# Side-chain replacements in a minibinder against a PadR family regulator

An arginine, set between an aspartate and a patch of leucines, stands out on the helical face of this target, a PadR family transcriptional regulator from Actinomycetes. A 67-residue minibinder lays two helices across that face. None of these binders has been made or tested, so all structures and outcomes are computed predictions.

Target sequence: MQFLILGLLLHGPLSAYELRKRFTAGISLFYAASLGGIQRALGVLEAQGRVTKEASAGPGRPKHLYAVTESGRAAWHDWMLSPITESDAEQIGLAKVYLLGSMPPEDRAEVVSLLRRRTAADLERLTALRAEIDATPIPERSRDVARFRRATLDYGIRAHELMVRWLDELESA

Starting binder: MSKYERTLRRLWRELIQLLRAYRELDQAFKDGGDTSDAAKRELEELYLTILEYLDKVVYYFFGNDDD

In silico complex, binder last:
Amino acid sequence: MQFLILGLLLHGPLSAYELRKRFTAGISLFYAASLGGIQRALGVLEAQGRVTKEASAGPGRPKHLYAVTESGRAAWHDWMLSPITESDAEQIGLAKVYLLGSMPPEDRAEVVSLLRRRTAADLERLTALRAEIDATPIPERSRDVARFRRATLDYGIRAHELMVRWLDELESA
Amino acid sequence: MSKYERTLRRLWRELIQLLRAYRELDQAFKDGGDTSDAAKRELEELYLTILEYLDKVVYYFFGNDDD
Repeated sequence: MQFLILGLLLHGPLSAYELRKRFTAGISLFYAASLGGIQRALGVLEAQGRVTKEASAGPGRPKHLYAVTESGRAAWHDWMLSPITESDAEQIGLAKVYLLGSMPPEDRAEVVSLLRRRTAADLERLTALRAEIDATPIPERSRDVARFRRATLDYGIRAHELMVRWLDELESA
Repeated sequence: MSKYERTLRRLWRELIQLLRAYRELDQAFKDGGDTSDAAKRELEELYLTILEYLDKVVYYFFGNDDD
């Protein structure tokens, strides 16, 4: 969440409410965020010196606008160019692609290459697992359970195949 | 080595060990001609354990387990 917030702030200060609005507009296809979660992440980022909190001068209730600092910009840029080391590689990969337009053009190919490498390595592992499962005799009373559990593995393989093709198309575009 | 890679290697090793144990047990019953309900139940219980480990490994690739 923190790095999605930093990326959204690159183009100007936003309130926690405006950030939540950005999360519901398109990011919600792959990432769920609550206002409380966004506020907690902004608190951590402020404590790290990666955002600053500004009071708005408008009429009505005071609002806090959050602006990314130079430290926050550098941290976001480094994160974009880092390998995914978490278990939620699909979600993080989609987040990086969503923000890719905010990267300098010369850096975009490396981000996509890192994502493709992780996705292809995971696909190879899932394909090897499928081969092991398919080589294993199924007990008669477990056939239906095995069929539908096997189907979730097949979906995971198909999802990784799709992501590899999609990343290849991004590099070609 | 990342936490992701250490956990995945452990789950993978455990799952492969379970698959091997199941295949050996299945072959042993076949070689001995044991078609008893007790033998069938033992294979089914071990296979259900294998499916539980399969779910854990698959979750690690989707990143939707316990975050």

Every replacement is in the binder, and residues numbered above 67 belong to the target. Each design is built on and compared with the running best, initially the starting binder.

## p.Leu8Asp and p.Tyr47Asp

Binder Leu8 rests against target Arg125, and Tyr47 against Ile138, Pro139, Ser142 and Ala146. Might two aspartates here be expected to weaken binding?

Yes, far poorer binding is expected. No reliable pose emerges, but a short, charged side chain probably suits the largely nonpolar patch around position 47 badly.

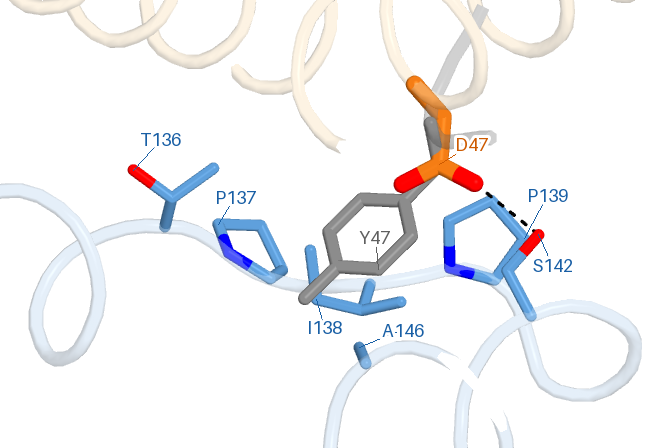
Binder p.Tyr47Asp, old side chain gray and new one orange, with target residues including Ile138, Pro139 and Ala146 in blue. Only one of the repeated predictions is pictured each time, with dashes for its possible hydrogen bonds; the text goes by what most predictions agree on, which may be fewer bonds.

## p.Arg23Met and p.Leu43Phe

Binder Arg23 forms a salt bridge with target Glu132 and a hydrogen bond with Thr136, while Leu43 grazes Pro139. What do methionine and phenylalanine do to predicted affinity?

They reduce it. The pose is uncertain, though methionine's inability to form the salt bridge is a plausible cause.

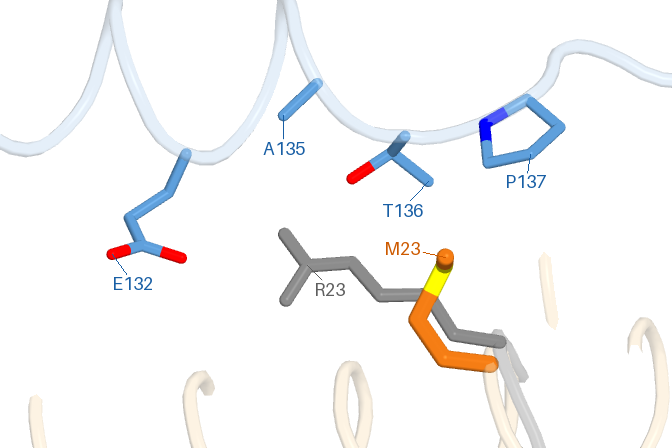
Binder p.Arg23Met beside target Glu132 and Thr136.

## p.Leu19Ile and p.Phe61Glu

Binder Leu19 meets target Ile133 and Thr136, and Phe61 covers Asp122, Arg125 and Leu126. True or false: with isoleucine and glutamate, predicted binding falls below the running best.

False; it should be about as good. Ile19 makes only light contact and Glu61 nothing steady, while binder Tyr47 gains Thr136. The contacts do not explain why so little changes.

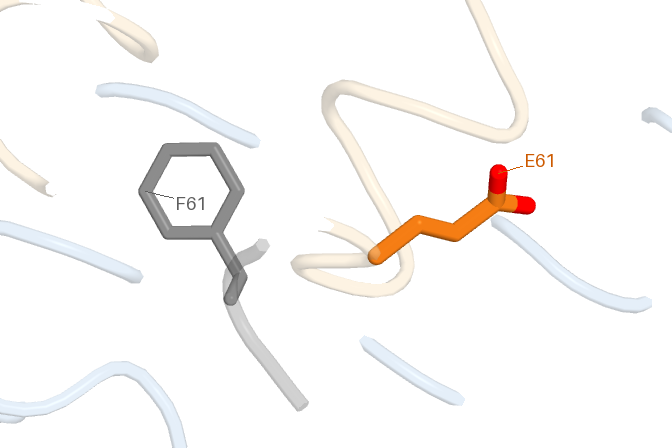
Binder p.Phe61Glu, with the old binder superimposed on the new pose.

## p.Asp26Leu and p.Asp65Tyr

Binder Asp26, in the first helix, brushes target Pro137, and Asp65, in the tail, brushes Ser87. So with leucine and tyrosine, does modelled binding go down?

No, it holds steady. Leu26 settles against Pro137 and Tyr65 finds no lasting partner, suggesting that these peripheral positions contribute little.

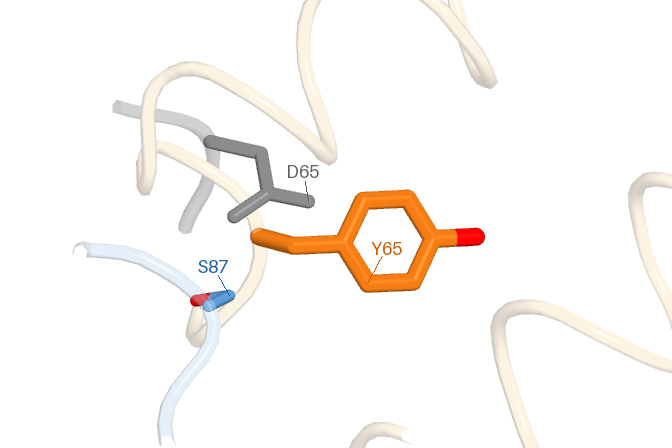
Binder p.Asp65Tyr near target Ser87.

## p.Asp55Asn and p.Phe61Tyr

Binder Asp55 pairs with target Arg149, and Phe61 lies on Asp122, Arg125 and Leu126. Might the variant with asparagine and tyrosine be expected to bind more poorly?

No; binding should be similar. Asn55 loses the salt bridge, and Tyr61 keeps Asp122 and Leu126. New packing of binder Leu54 against Arg150 and Leu153 may compensate.

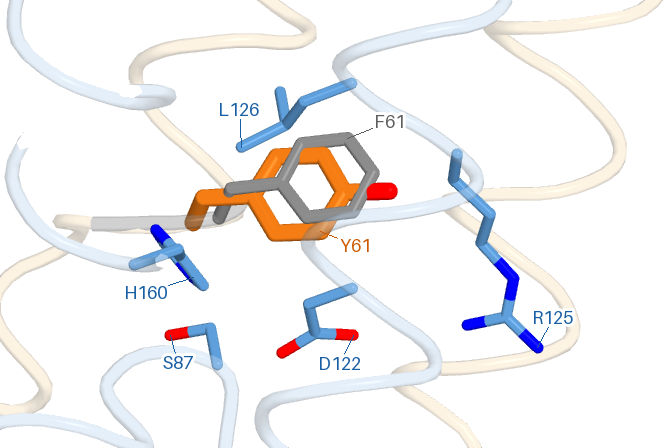
Binder p.Phe61Tyr with target Asp122, Arg125 and Leu126.

## p.Arg23Val and p.Leu51Phe

Binder Arg23 bonds to target Glu132 and Thr136, while Leu51 sits against Val145 and Arg149. A basic question: what do valine and phenylalanine do to computed affinity?

They reduce it sharply, leaving no dependable pose. Valine cannot make arginine's polar bonds, and a ring at position 51 may crowd the target helix.

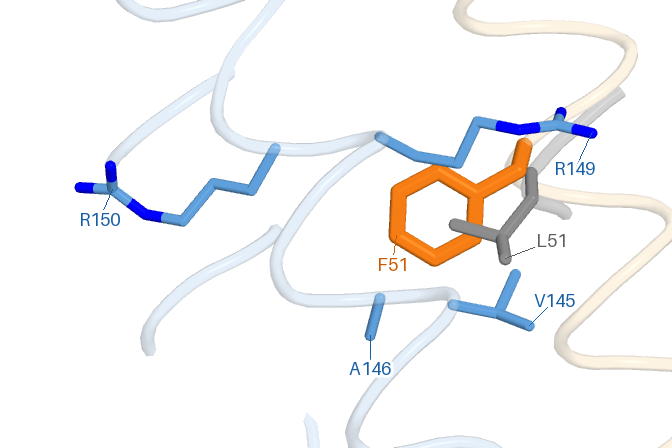
Binder p.Leu51Phe facing target Val145, Ala146 and Arg149.

## p.Glu5Tyr and p.Tyr60Thr

Binder Glu5 has no stable partner on the target, and Tyr60 leans on Ser87. True or false: tyrosine at 5 and threonine at 60 weaken predicted binding.

False; it stays about level. Tyr5 skims Ile84, Arg118 and Arg125, and Thr60 only just reaches Ser87. Binder Ser2 gains a hydrogen bond to the Thr85 backbone as Leu8 loses Arg125, perhaps an even trade.

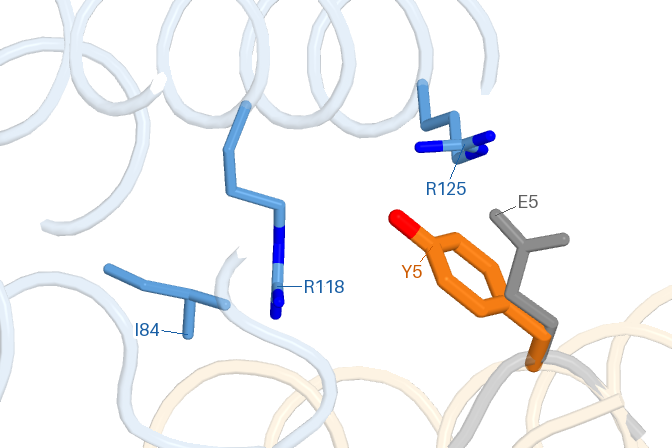
Binder p.Glu5Tyr near target Ile84, Arg118 and Arg125.

## p.Glu44Pro and p.Phe61Gln

Binder Glu44 forms a salt bridge with target Arg141, and Phe61 contacts Asp122, Arg125 and Leu126. If proline and glutamine go in, does predicted binding go down?

Yes, it drops, and the pose is unresolved. Since position 61 tolerates glutamate, suspicion falls on proline, which removes a charge and may distort the second helix.

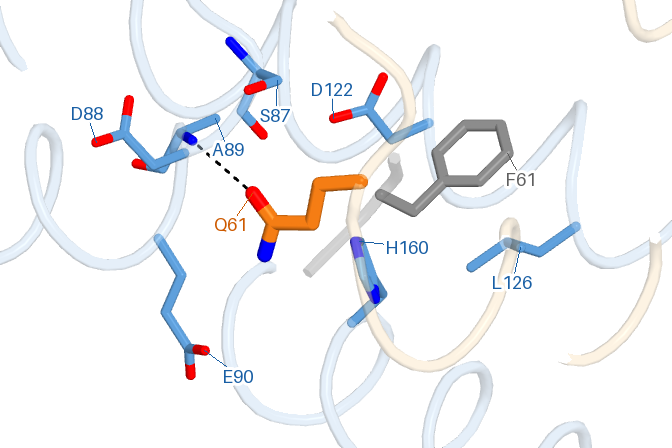
Binder p.Phe61Gln with target Ser87, Asp122, Leu126 and His160.

## p.Trp12Glu and p.Lys30Leu

Binder Trp12 spans target Arg125, Ala128 and Leu129, whereas Lys30 makes no sustained contact. Might glutamate and leucine be expected to give poorer binding?

No; it should be comparable. Glu12 merely grazes Arg125, which loses binder Phe61 and now lies near the like-charged Arg9. These contacts leave the tolerance unexplained.

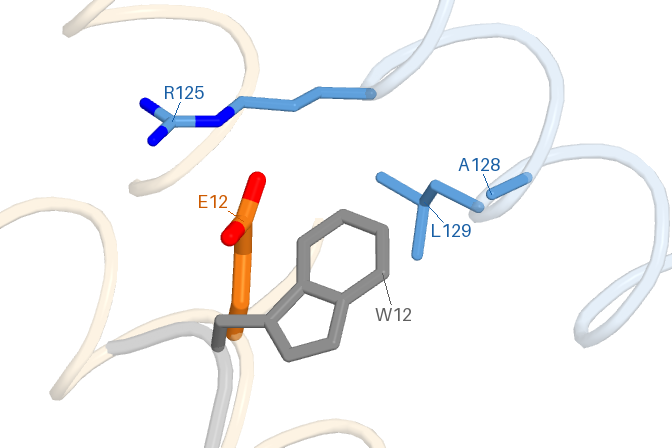
Binder p.Trp12Glu beside target Arg125, Ala128 and Leu129.

## p.Trp12Gln and p.Phe62Tyr

Binder Trp12 covers target Arg125, Ala128 and Leu129, and Phe62 lies on Gly156. What do glutamine and tyrosine do to modelled affinity?

They leave it much the same. Gln12 brushes Arg125, Tyr62 brushes Asp88, Glu90, Gly156 and His160, and binder Leu19 and Phe61 lose some packing. The large ring at position 12 appears dispensable here.

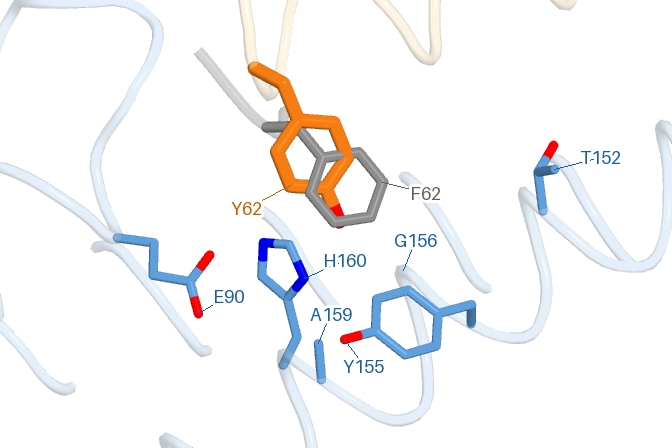
Binder p.Phe62Tyr with target Glu90, Gly156 and His160.

## p.Glu5Gln and p.Tyr47Met

Binder Glu5 lacks a steady contact, while Tyr47 nestles among target Ile138, Pro139, Ser142 and Ala146. True or false: with glutamine and methionine, the binder is predicted to bind less well.

False; it should bind about as well. Gln5 stays free, Met47 keeps Ile138 and Pro139, and binder Arg20 gains a salt bridge with Glu132. Flexible, nonpolar methionine plausibly supplies enough of the ring's packing.

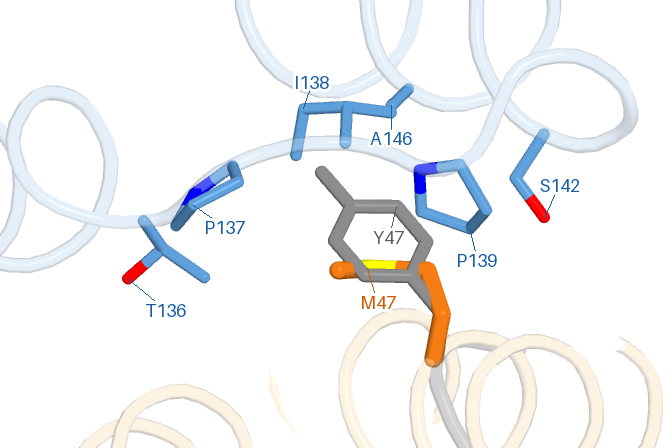
Binder p.Tyr47Met beside target Ile138, Pro139 and Ser142.

## p.Tyr47Trp and p.Phe62Thr

Binder Tyr47 occupies the patch around target Ile138, and Phe62 touches Gly156. So with tryptophan and threonine, does computed binding go down?

Yes, it falls, with no trustworthy pose. Tryptophan may be too bulky, or threonine too small to stand in for a ring.

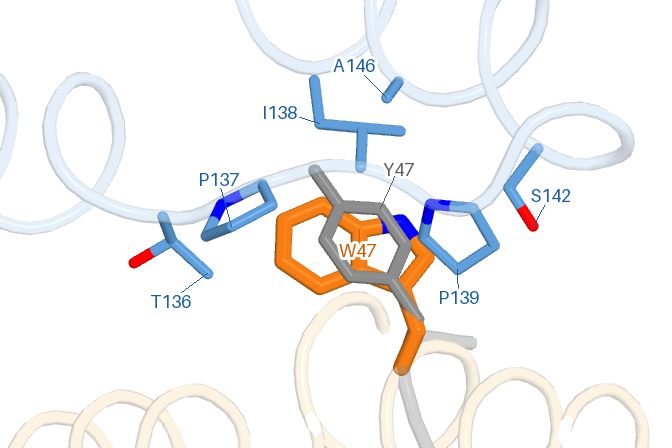
Binder p.Tyr47Trp with target Ile138, Pro139 and Ala146.

## p.Tyr4Glu and p.Tyr47Ile

Binder Tyr4 contacts target Glu86 and Ser87 and hydrogen-bonds to Arg118 and Asp122; Tyr47 adjoins Ile138 and Pro139. Might glutamate and isoleucine be expected to weaken binding?

Yes, poorer binding is expected. Without a clear pose the reasons are tentative: acidic target residues may repel Glu4, and branched isoleucine may fit less easily than methionine.

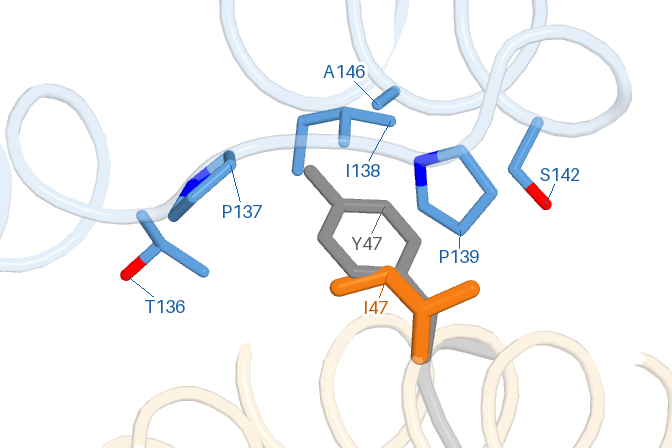
Binder p.Tyr47Ile near target Ile138, Pro139 and Ser142.

## p.Ile16Arg and p.Tyr47His

Binder Ile16 lies against target Glu132, and Tyr47 against the Ile138 patch. What do arginine and histidine do to predicted affinity?

They reduce it greatly, and the binder cannot be placed with confidence. Histidine may be too polar for the patch, and Arg16 could crowd the binder's neighbouring arginines.

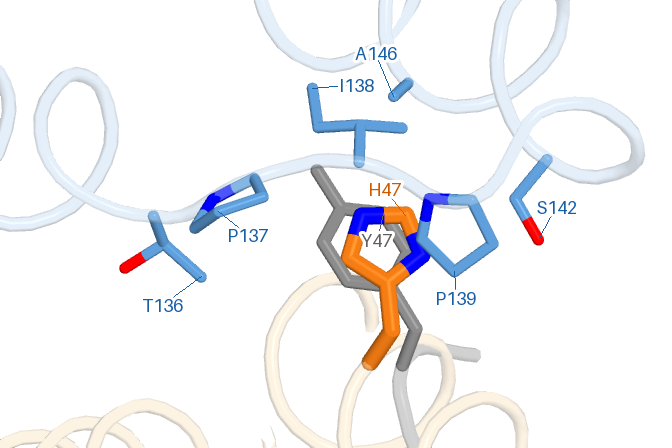
Binder p.Tyr47His with target Ile138, Pro139 and Ala146.

## p.Leu8Lys and p.Gly32Ala

Binder Leu8 touches target Arg125, while Gly32, late in the first helix, has no lasting contact. True or false: lysine and alanine lower predicted binding.

False; it should be far stronger, and this design replaces the starting binder as the running best. Lys8 forms a salt bridge with Asp122 despite nearby Arg118 and Arg125. Binder Glu5 now pairs with Arg118, which Tyr4 releases, and Ser2 bonds to the Thr85 backbone. This charge network probably helps, though alanine may also steady the helix.

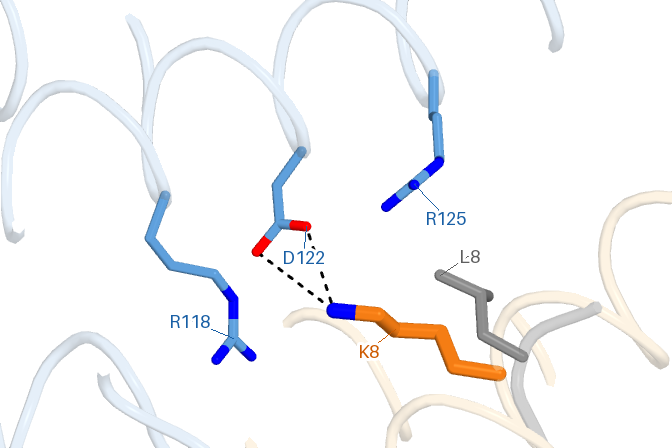
Binder p.Leu8Lys among target Arg118, Asp122 and Arg125.

## p.Arg23Phe and p.Leu54Phe

In the new running best, Arg23 bonds to target Glu132 and Thr136, and Leu54 contacts Ile133 and Arg149. If both become phenylalanine, does modelled binding go down?

Yes, it drops steeply, and no convincing pose remains. Lost polar bonds at 23 and excess bulk at 54 are both possible causes.

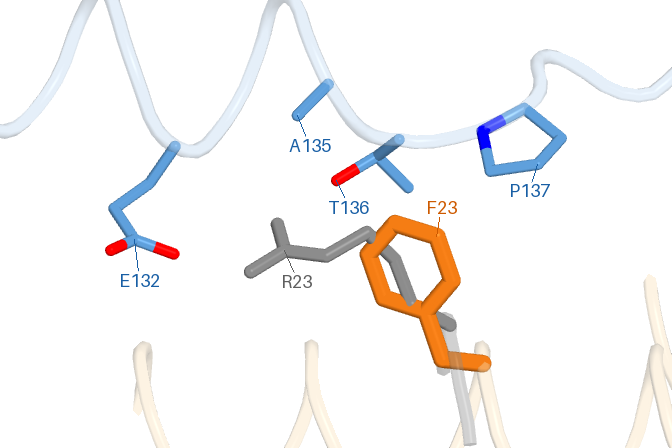
Binder p.Arg23Phe beside target Glu132, Ala135 and Thr136.

## p.Glu5Ala and p.Phe61Leu

Binder Glu5 now bridges target Arg118 and Arg125, and Phe61 covers Asp122, Arg125 and Leu126. Might the variant with alanine and leucine be expected to bind more poorly?

Yes, weaker binding is expected. Ala5 only brushes Thr85 and Ser87, and Leu61 retains just Leu126. Glu5, replaceable in the starting binder, may matter once it forms salt bridges, though reduced packing at 61 could contribute.

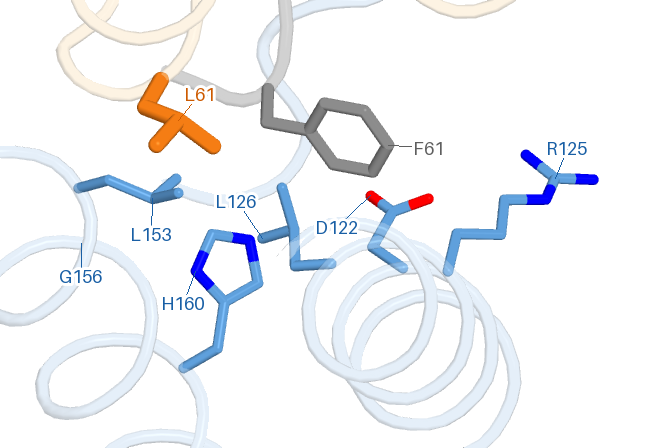
Binder p.Phe61Leu with target Asp122, Arg125 and Leu126.

## p.Arg9Leu and p.Asn64Gly

Binder Arg9 lies against the similarly charged target Arg125, and Asn64, in the tail, grazes Ser87. What do leucine and glycine do to predicted affinity?

They raise it, and both replacements join the running best. Leu9 still contacts Arg125, Gly64 has no steady partner, and binder Glu5 loses both its bridge to Arg125 and its closeness to Asp122. Relief of charge repulsion is the likely benefit, although glycine's share cannot be separated.

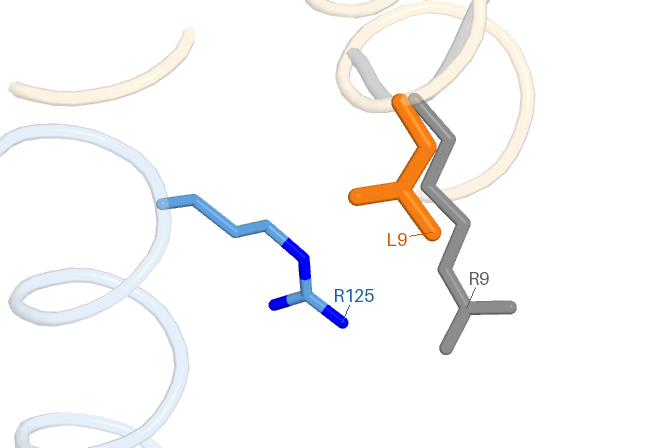
Binder p.Arg9Leu beside target Arg125.

## p.Leu51Ile and p.Phe61Ile

Binder Leu51 meets target Ala146 and Arg149, and Phe61 meets Asp122, Arg125 and Leu126. True or false: with two isoleucines, predicted binding falls short of the running best.

True, it should be weaker. Ile51 exchanges Arg149 for Val145, and Ile61 keeps only Leu126. Branching close to the backbone may suit these helical positions less well.

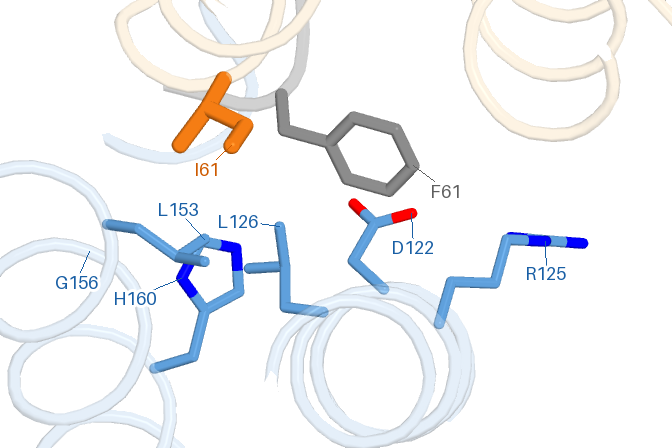
Binder p.Phe61Ile with target Asp122, Arg125 and Leu126.

## The best design and what the target favors

The best design overall carries p.Leu8Lys, p.Arg9Leu, p.Gly32Ala and p.Asn64Gly, and is predicted to bind far better than the start.

Final binder: MSKYERTKLRLWRELIQLLRAYRELDQAFKDAGDTSDAAKRELEELYLTILEYLDKVVYYFFGGDDD

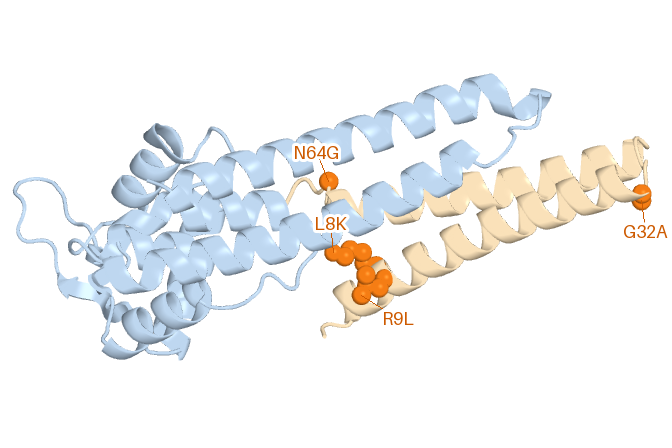
The final complex, target pale blue and binder pale orange, with side chains that differ from the start as orange spheres.

The predictions favor matching the charges of target Arg118, Asp122 and Arg125 with an acid at binder position 5, lysine at 8 and an uncharged, nonpolar side chain at 9. Further along, they favor arginine at 23 for target Glu132 and Thr136, and tyrosine or methionine at 47 for Ile138 and Pro139. Binder leucines 15, 19, 51 and 54 supply the central packing, with phenylalanines 61 and 62 around target Leu126.

Position 12 appears tolerant in the starting binder, as does 61, although later designs with leucine or isoleucine at 61 fare worse. The predictions argue against removing Arg23, placing aspartate, histidine, isoleucine or tryptophan at 47, adding rings at 51 or 54, introducing acids at 4 or 8, or putting proline in the second helix. Because every design pairs two replacements, each preference remains an inference.